The target was a helix-turn-helix type 11 domain-containing protein from a Thermoprotei archaeon, possibly a single domain of it. Its binding site spanned several helices and the adjoining strands and loop, mixing lysines and arginines with aromatic and small nonpolar side chains.

Target sequence: MRVMGGNPSEKIIDEVAKKILKSLAEAKETLTCKDISGKTGIDVRRVAAKVRWLQEYGYVRRVERGKYEILNKGREVIS

The starting binder was a 120-residue nanobody (VHH): EVQLVESGGGLVQAGGSLRLSCAASGFTFSNDNMYWYRQAPGKEREWVAAITTDGRTNYADSVKGRFTISRDNSKNTVYLQMNSLKPEDTAVYYCNVFLLDENLIADDYWGQGTQVTVSS

All structures and binding effects described here were predicted, and none was measured. Residues are numbered sequentially along each chain, not by an antibody scheme. Mutations always refer to the binder, and target residues are identified as such.

The starting design, the first running best, made most of its contacts through CDR3. Binder F98, L100 and L104 covered a patch around target V44 and A48, while binder D101, D107 and D108 formed salt bridges among target R52, R62 and R65. In CDR1, D32 paired with target R45.

The first variant combined A50F, N58F and A106Q. Predicted affinity worsened sharply. N58F removed an amide that had hydrogen-bonded to target N7, and the other mutations enlarged alanines that had made little contact. The variant could not be placed reliably on the target, so the cause remained open.

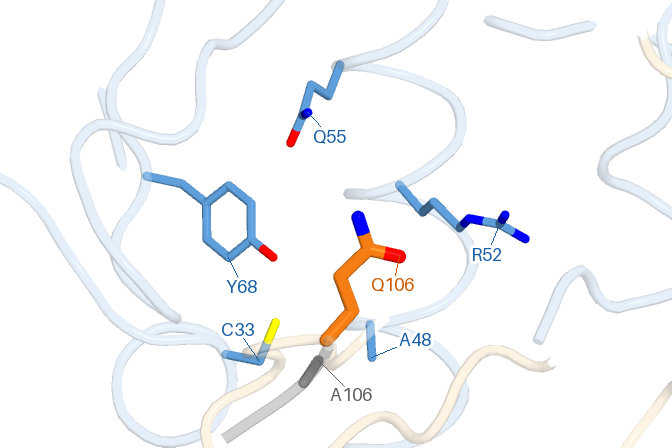
A106Q laid onto the earlier pose, with the old side chain gray, the new one orange and target residues, including A48, R52 and Y68, blue. The close-ups each come from a single predicted structure, whose polar contacts are dashed; the discussion ignores those that don't recur across predictions.

It seemed that F98N, L99N, L104Q and I105L left predicted affinity far lower. Binder F98 had rested against target A48 and R52, and binder L104 against target K34 and V44. No dependable complex emerged, but polar amides plausibly replaced this nonpolar packing poorly.

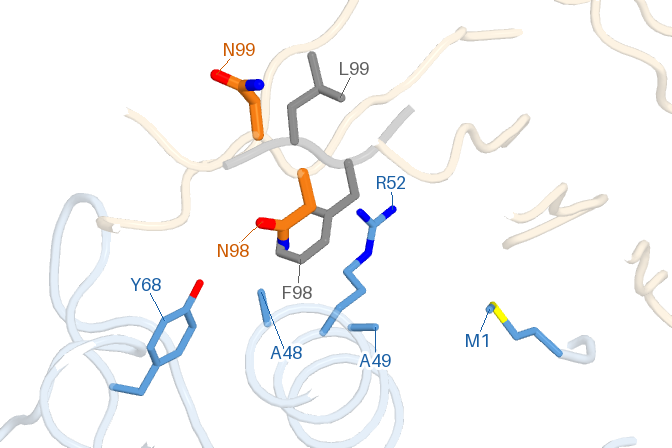
F98N and L99N with target A48, A49 and R52.

Variant A50F, F98P and A106Q behaved as an improved binder in the prediction and became the running best. In a shifted pose, F50 reached target E10 and W53, P98 stayed against target R52, and Q106 hydrogen-bonded to the backbone of target A48. Framework Y37 and W47 gained packing, although D107 lost its salt bridge to target R62. A50F and A106Q had also appeared in the first variant, so including F98P or omitting N58F apparently mattered.

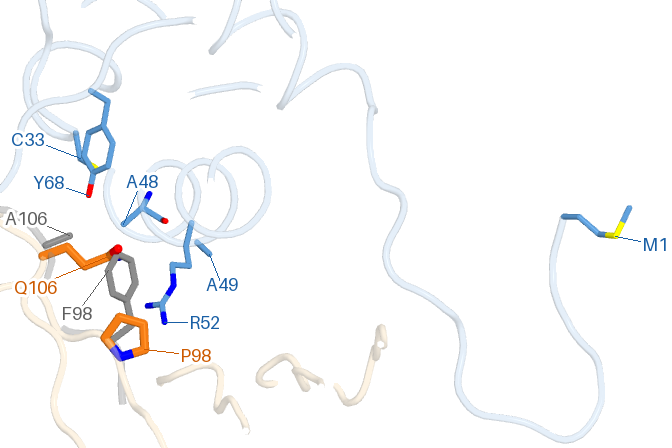
F98P and A106Q with target A48, R52 and Y68.

Modelled binding after R56H, P98E and D107E deteriorated severely, leaving no reliable pose. Histidine, being mostly neutral, would be unlikely to keep the salt bridge from R56 to target E10. The other mutations altered residues touching target R52 and R65 and could also have contributed.

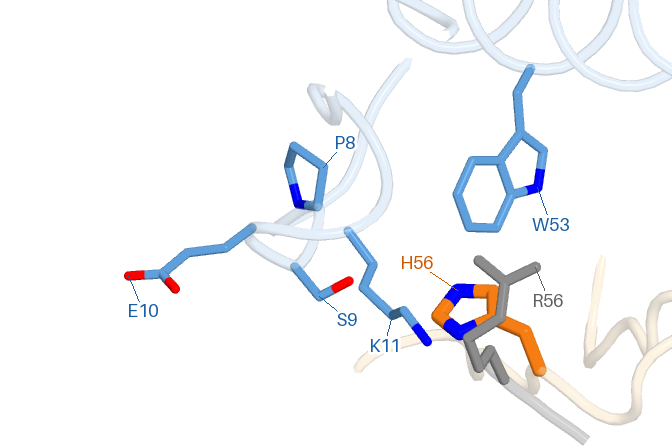
R56H with target P8, E10 and K11.

Next came R56I with Y59F, which greatly hurt predicted binding. Isoleucine could not reproduce the charge pairing of R56 with target E10, whereas Y59 had only grazed target Y57. This made R56I the likelier cause, although it was not tested alone and the new contacts were unresolved.

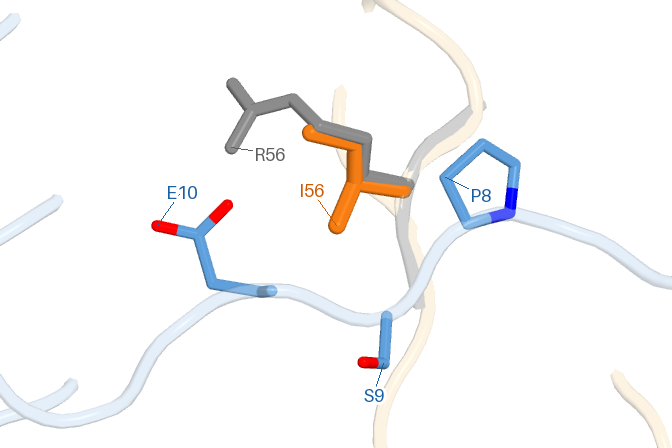
R56I laid onto the earlier pose, with target P8, S9 and E10.

Y59M and L100V markedly weakened computed binding. L100 had lain against target V44 and R45, which a shorter, branched valine might have struggled to reach. Without a trustworthy structure, this remained conjecture.

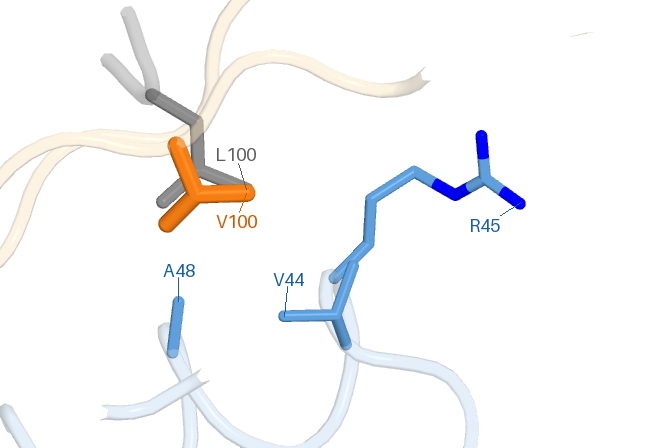
L100V with target V44, R45 and A48.

The next variant carried N31D, N58F, L104G and Q106A. Expected affinity worsened greatly, and the binding geometry was uncertain. Glycine removed the side chain that had covered target K34 and V44, while N58F and Q106A removed hydrogen-bonding partners for the target backbone at E10 and A48.

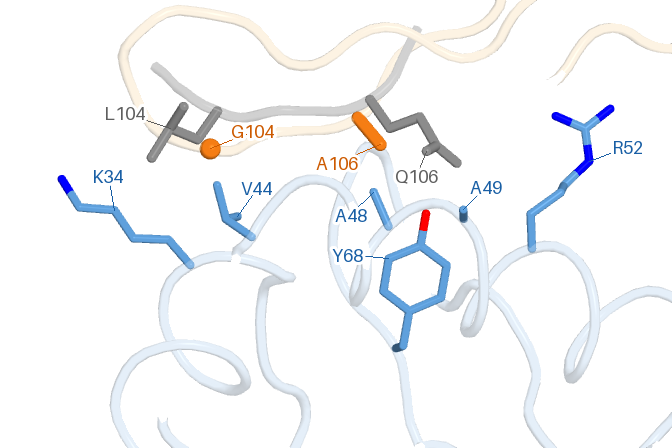
Q106A and L104G with target K34, V44 and A48.

Y59D and D101E appeared to leave predicted affinity much lower. D101E kept the charge that had paired with target R65 but lengthened the side chain, and Y59D replaced an aromatic ring at the interface edge with an acid. No clear pose was available to distinguish these effects.

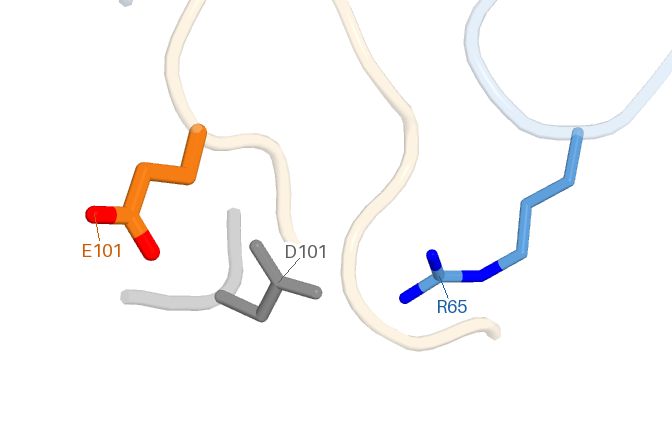
D101E laid onto the earlier pose, with target R65.

Variant N31T, D32E, R56D and N58F was modelled as an improved binder and was carried forward. Charge reversal at binder position 56 exchanged a salt bridge to target E10 for one to target K11. F58 settled among target P8, K11, I12 and Y57, whose nonpolar surfaces suited a phenyl ring. E32 retained the salt bridge to target R45, while T31 lost a backbone hydrogen bond to it. N58F had featured in two unfavorable variants, so any benefit from it probably depended on the accompanying residues.

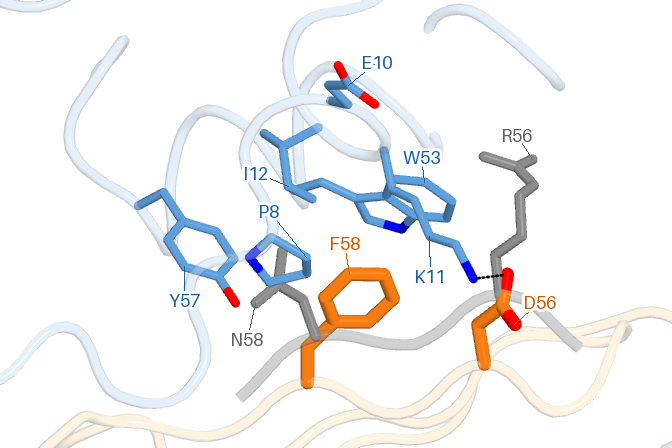
N58F and R56D with target P8, E10, K11, I12 and Y57.

Predicted binding after T52S, F58Y, Q106L and D107S deteriorated steeply, with no well-defined complex. Leucine could not supply the side-chain hydrogen bond to target A48, nor serine the salt bridge to target R65. T52S also trimmed a residue touching target W53, and F58Y added a hydroxyl beside a largely nonpolar patch.

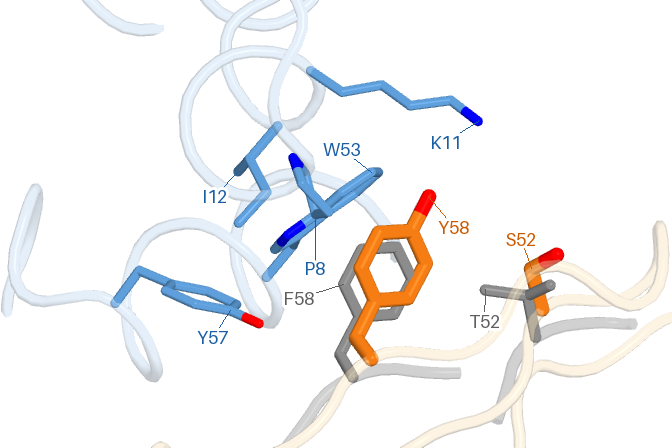
F58Y and T52S with target P8, I12, W53 and Y57.

Another variant joined F58V, P98K, I105Q and Q106Y. It badly hurt modelled binding and could not be positioned with confidence. Possible causes included a smaller side chain against target I12 and Y57, a positive charge beside target R52, poorer packing against target R65, and loss of the hydrogen bond to target A48.

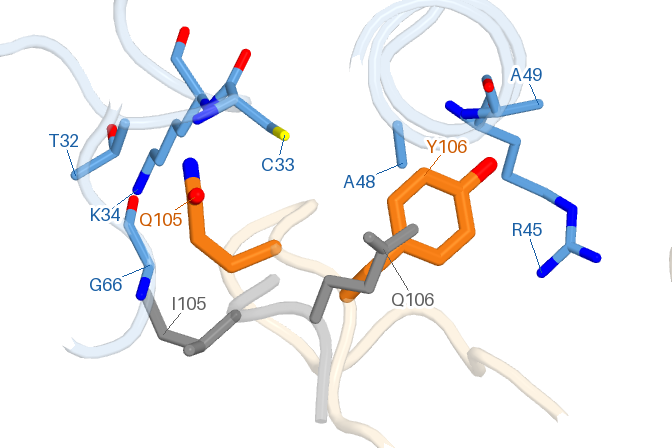
Q106Y and I105Q laid onto the earlier pose, with target C33, K34, A48 and G66.

F58W, Y59L and P98D strongly weakened predicted binding. The pose was unresolved, but tryptophan may have been too bulky for the place F58 had occupied. Like P98E earlier, P98D offered an acid to target R52, and in neither combination was that enough to preserve computed binding.

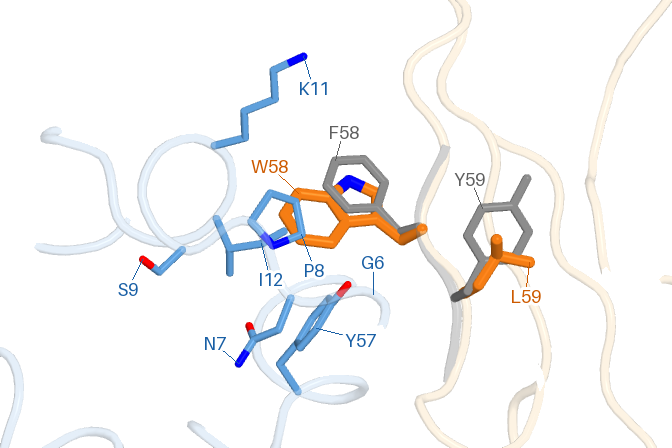
F58W and Y59L laid onto the earlier pose, with target P8, K11, I12 and Y57.

F50A, D56E and Q106I were introduced together. Computed affinity worsened substantially. Binder A50 still touched target W53, but T52 no longer did. Binder E56 failed to keep the salt bridge to target K11, and I106 merely leaned on target A48 where glutamine had formed a hydrogen bond. F58 also lost contact with target Y57, suggesting a wider loosening of CDR2.

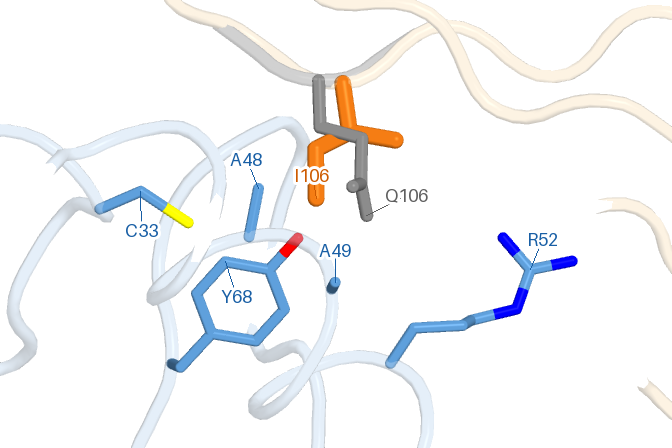
Q106I with target C33, A48, R52 and Y68.

N33D and Y35H seemed to leave predicted affinity higher, giving a new running best. Binder N33 had scarcely reached the target, whereas D33 hydrogen-bonded to target W53, presumably through the indole NH. H35 traded packing against target R52 for a hydrogen bond to target E56. Further hydrogen bonds linked W47 to target E56 and Q106 to target Y68.

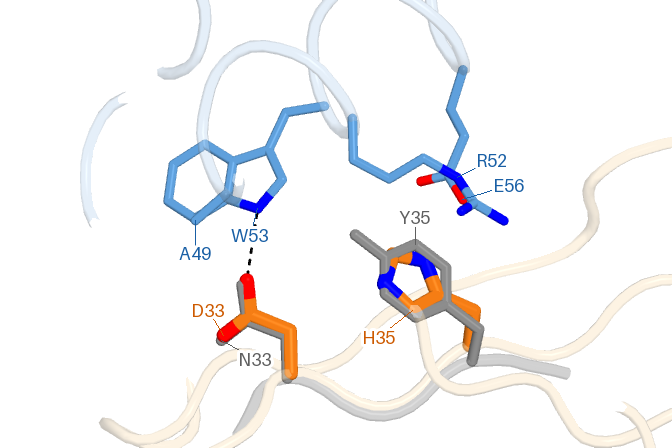
Y35H and N33D with target R52, W53 and E56.

Variant D33E, T52L, I105P and D107P behaved as a severely compromised binder in the prediction, with no credible placement. D33E and T52L enlarged residues that had touched target W53. The prolines replaced residues engaging target R65, removed a negative charge and may have distorted the CDR3 backbone.

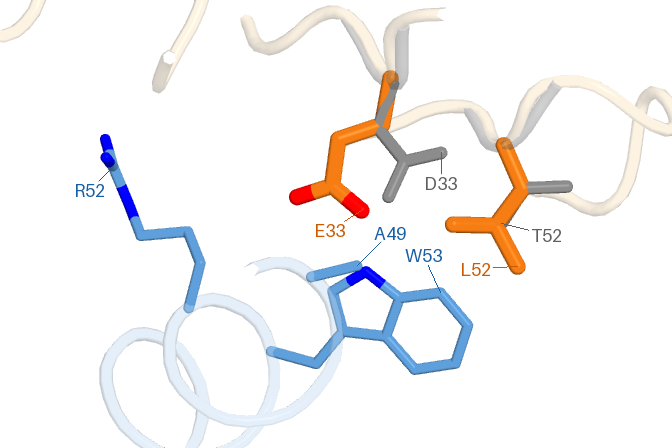
D33E and T52L laid onto the earlier pose, with target A49, R52 and W53.

Modelled binding after H35Y and D107E improved, and both mutations were kept. The restored Y35 again lay against target R52, while E107 paired with target R65 but no longer with target R62. The recently gained hydrogen bonds to target E56 and Y68 disappeared, so the contacts did not readily explain the improvement. D33 remained, and H35 was evidently dispensable in this setting.

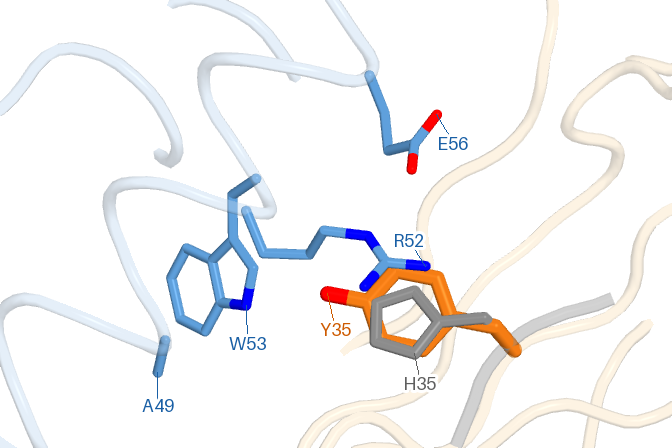
H35Y with target R52, W53 and E56.

F50I was then paired with L100F. This considerably hurt predicted binding. F100 added contact with target V44 and I50 still touched target W53, but the pose shifted. Both D33 and T52 lost hold of target W53, which probably outweighed its new contact with binder W47.

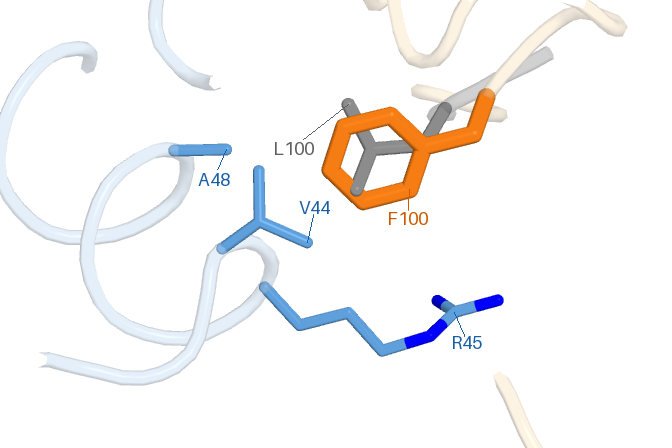
L100F with target V44, R45 and A48.

Y35R and F50W greatly weakened expected binding. R35 formed a salt bridge with target E56 but brought a like charge close to target R52. The larger W50 touched target R52 and W53, while hydrogen bonds from D33 to target W53 and from Y37 to target R52 were lost. Repulsion and crowding were both plausible.

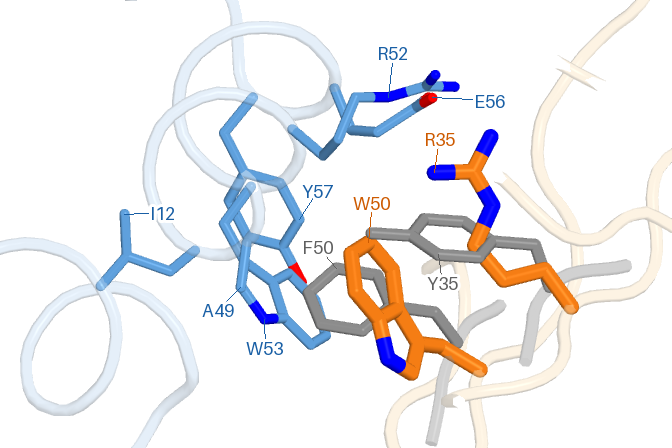
F50W and Y35R with target R52, W53 and E56.

F50A, Y59L and D108Y appeared to leave computed affinity far lower. D108 had formed salt bridges with target R52 and R62, whereas neutral Y108 rested on target R52 and hydrogen-bonded to target Q55. L59 made no lasting contact. The binder shifted, and D33 and T52 again separated from target W53, although binder A50 still touched it.

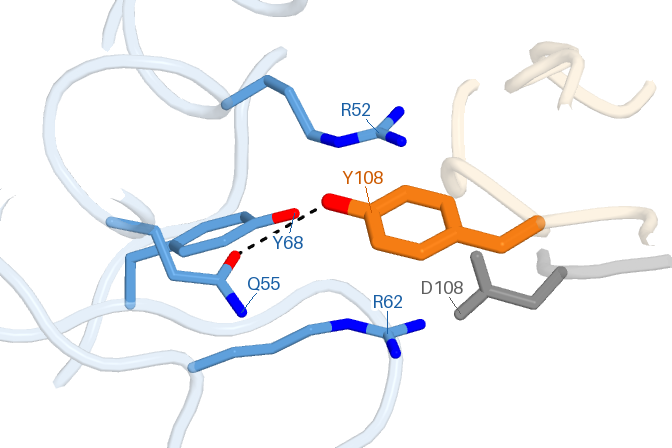
D108Y with target R52, Q55, R62 and Y68.

The best design overall was the one obtained with H35Y and D107E. It had a confidently modelled interface and was predicted to bind far better than the start, from which it differed by N31T, D32E, N33D, A50F, R56D, N58F, F98P, A106Q and D107E.

Final sequence: EVQLVESGGGLVQAGGSLRLSCAASGFTFSTEDMYWYRQAPGKEREWVAFITTDGDTFYADSVKGRFTISRDNSKNTVYLQMNSLKPEDTAVYYCNVPLLDENLIQEDYWGQGTQVTVSS

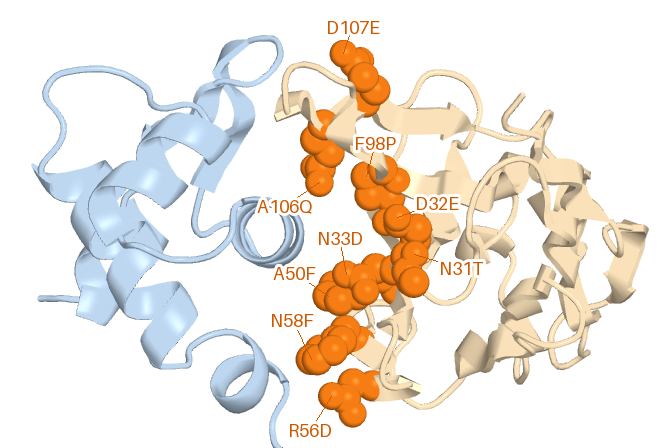
The final complex, with the target pale blue, the binder pale orange and side chains that differ from the start as orange spheres.

Taken together, the predictions favored acidic side chains facing the target's basic residues: E32 for target R45, D56 for target K11, D101 and E107 for target R65, and D108 for target R52 and R62. They also favored enclosing target W53 with binder D33, F50 and T52, and setting the ring of F58 against target P8, K11, I12 and Y57. Target R52 was held by packing from binder Y35 and P98 and hydrogen bonds from binder Y37 and N96. In CDR3, L100, L104 and I105 supplied nonpolar contact, and Q106 offered an amide to the backbone of target A48.

The predictions disfavored variants that replaced F50 with alanine, isoleucine or tryptophan, each of which lost neighboring contacts with target W53. They also disfavored variants that placed positive charge near target R52, removed CDR3 acids, or made its contacting leucines smaller or polar. Because every variant carried several mutations, these preferences were inferred from combinations and were not established for any residue alone.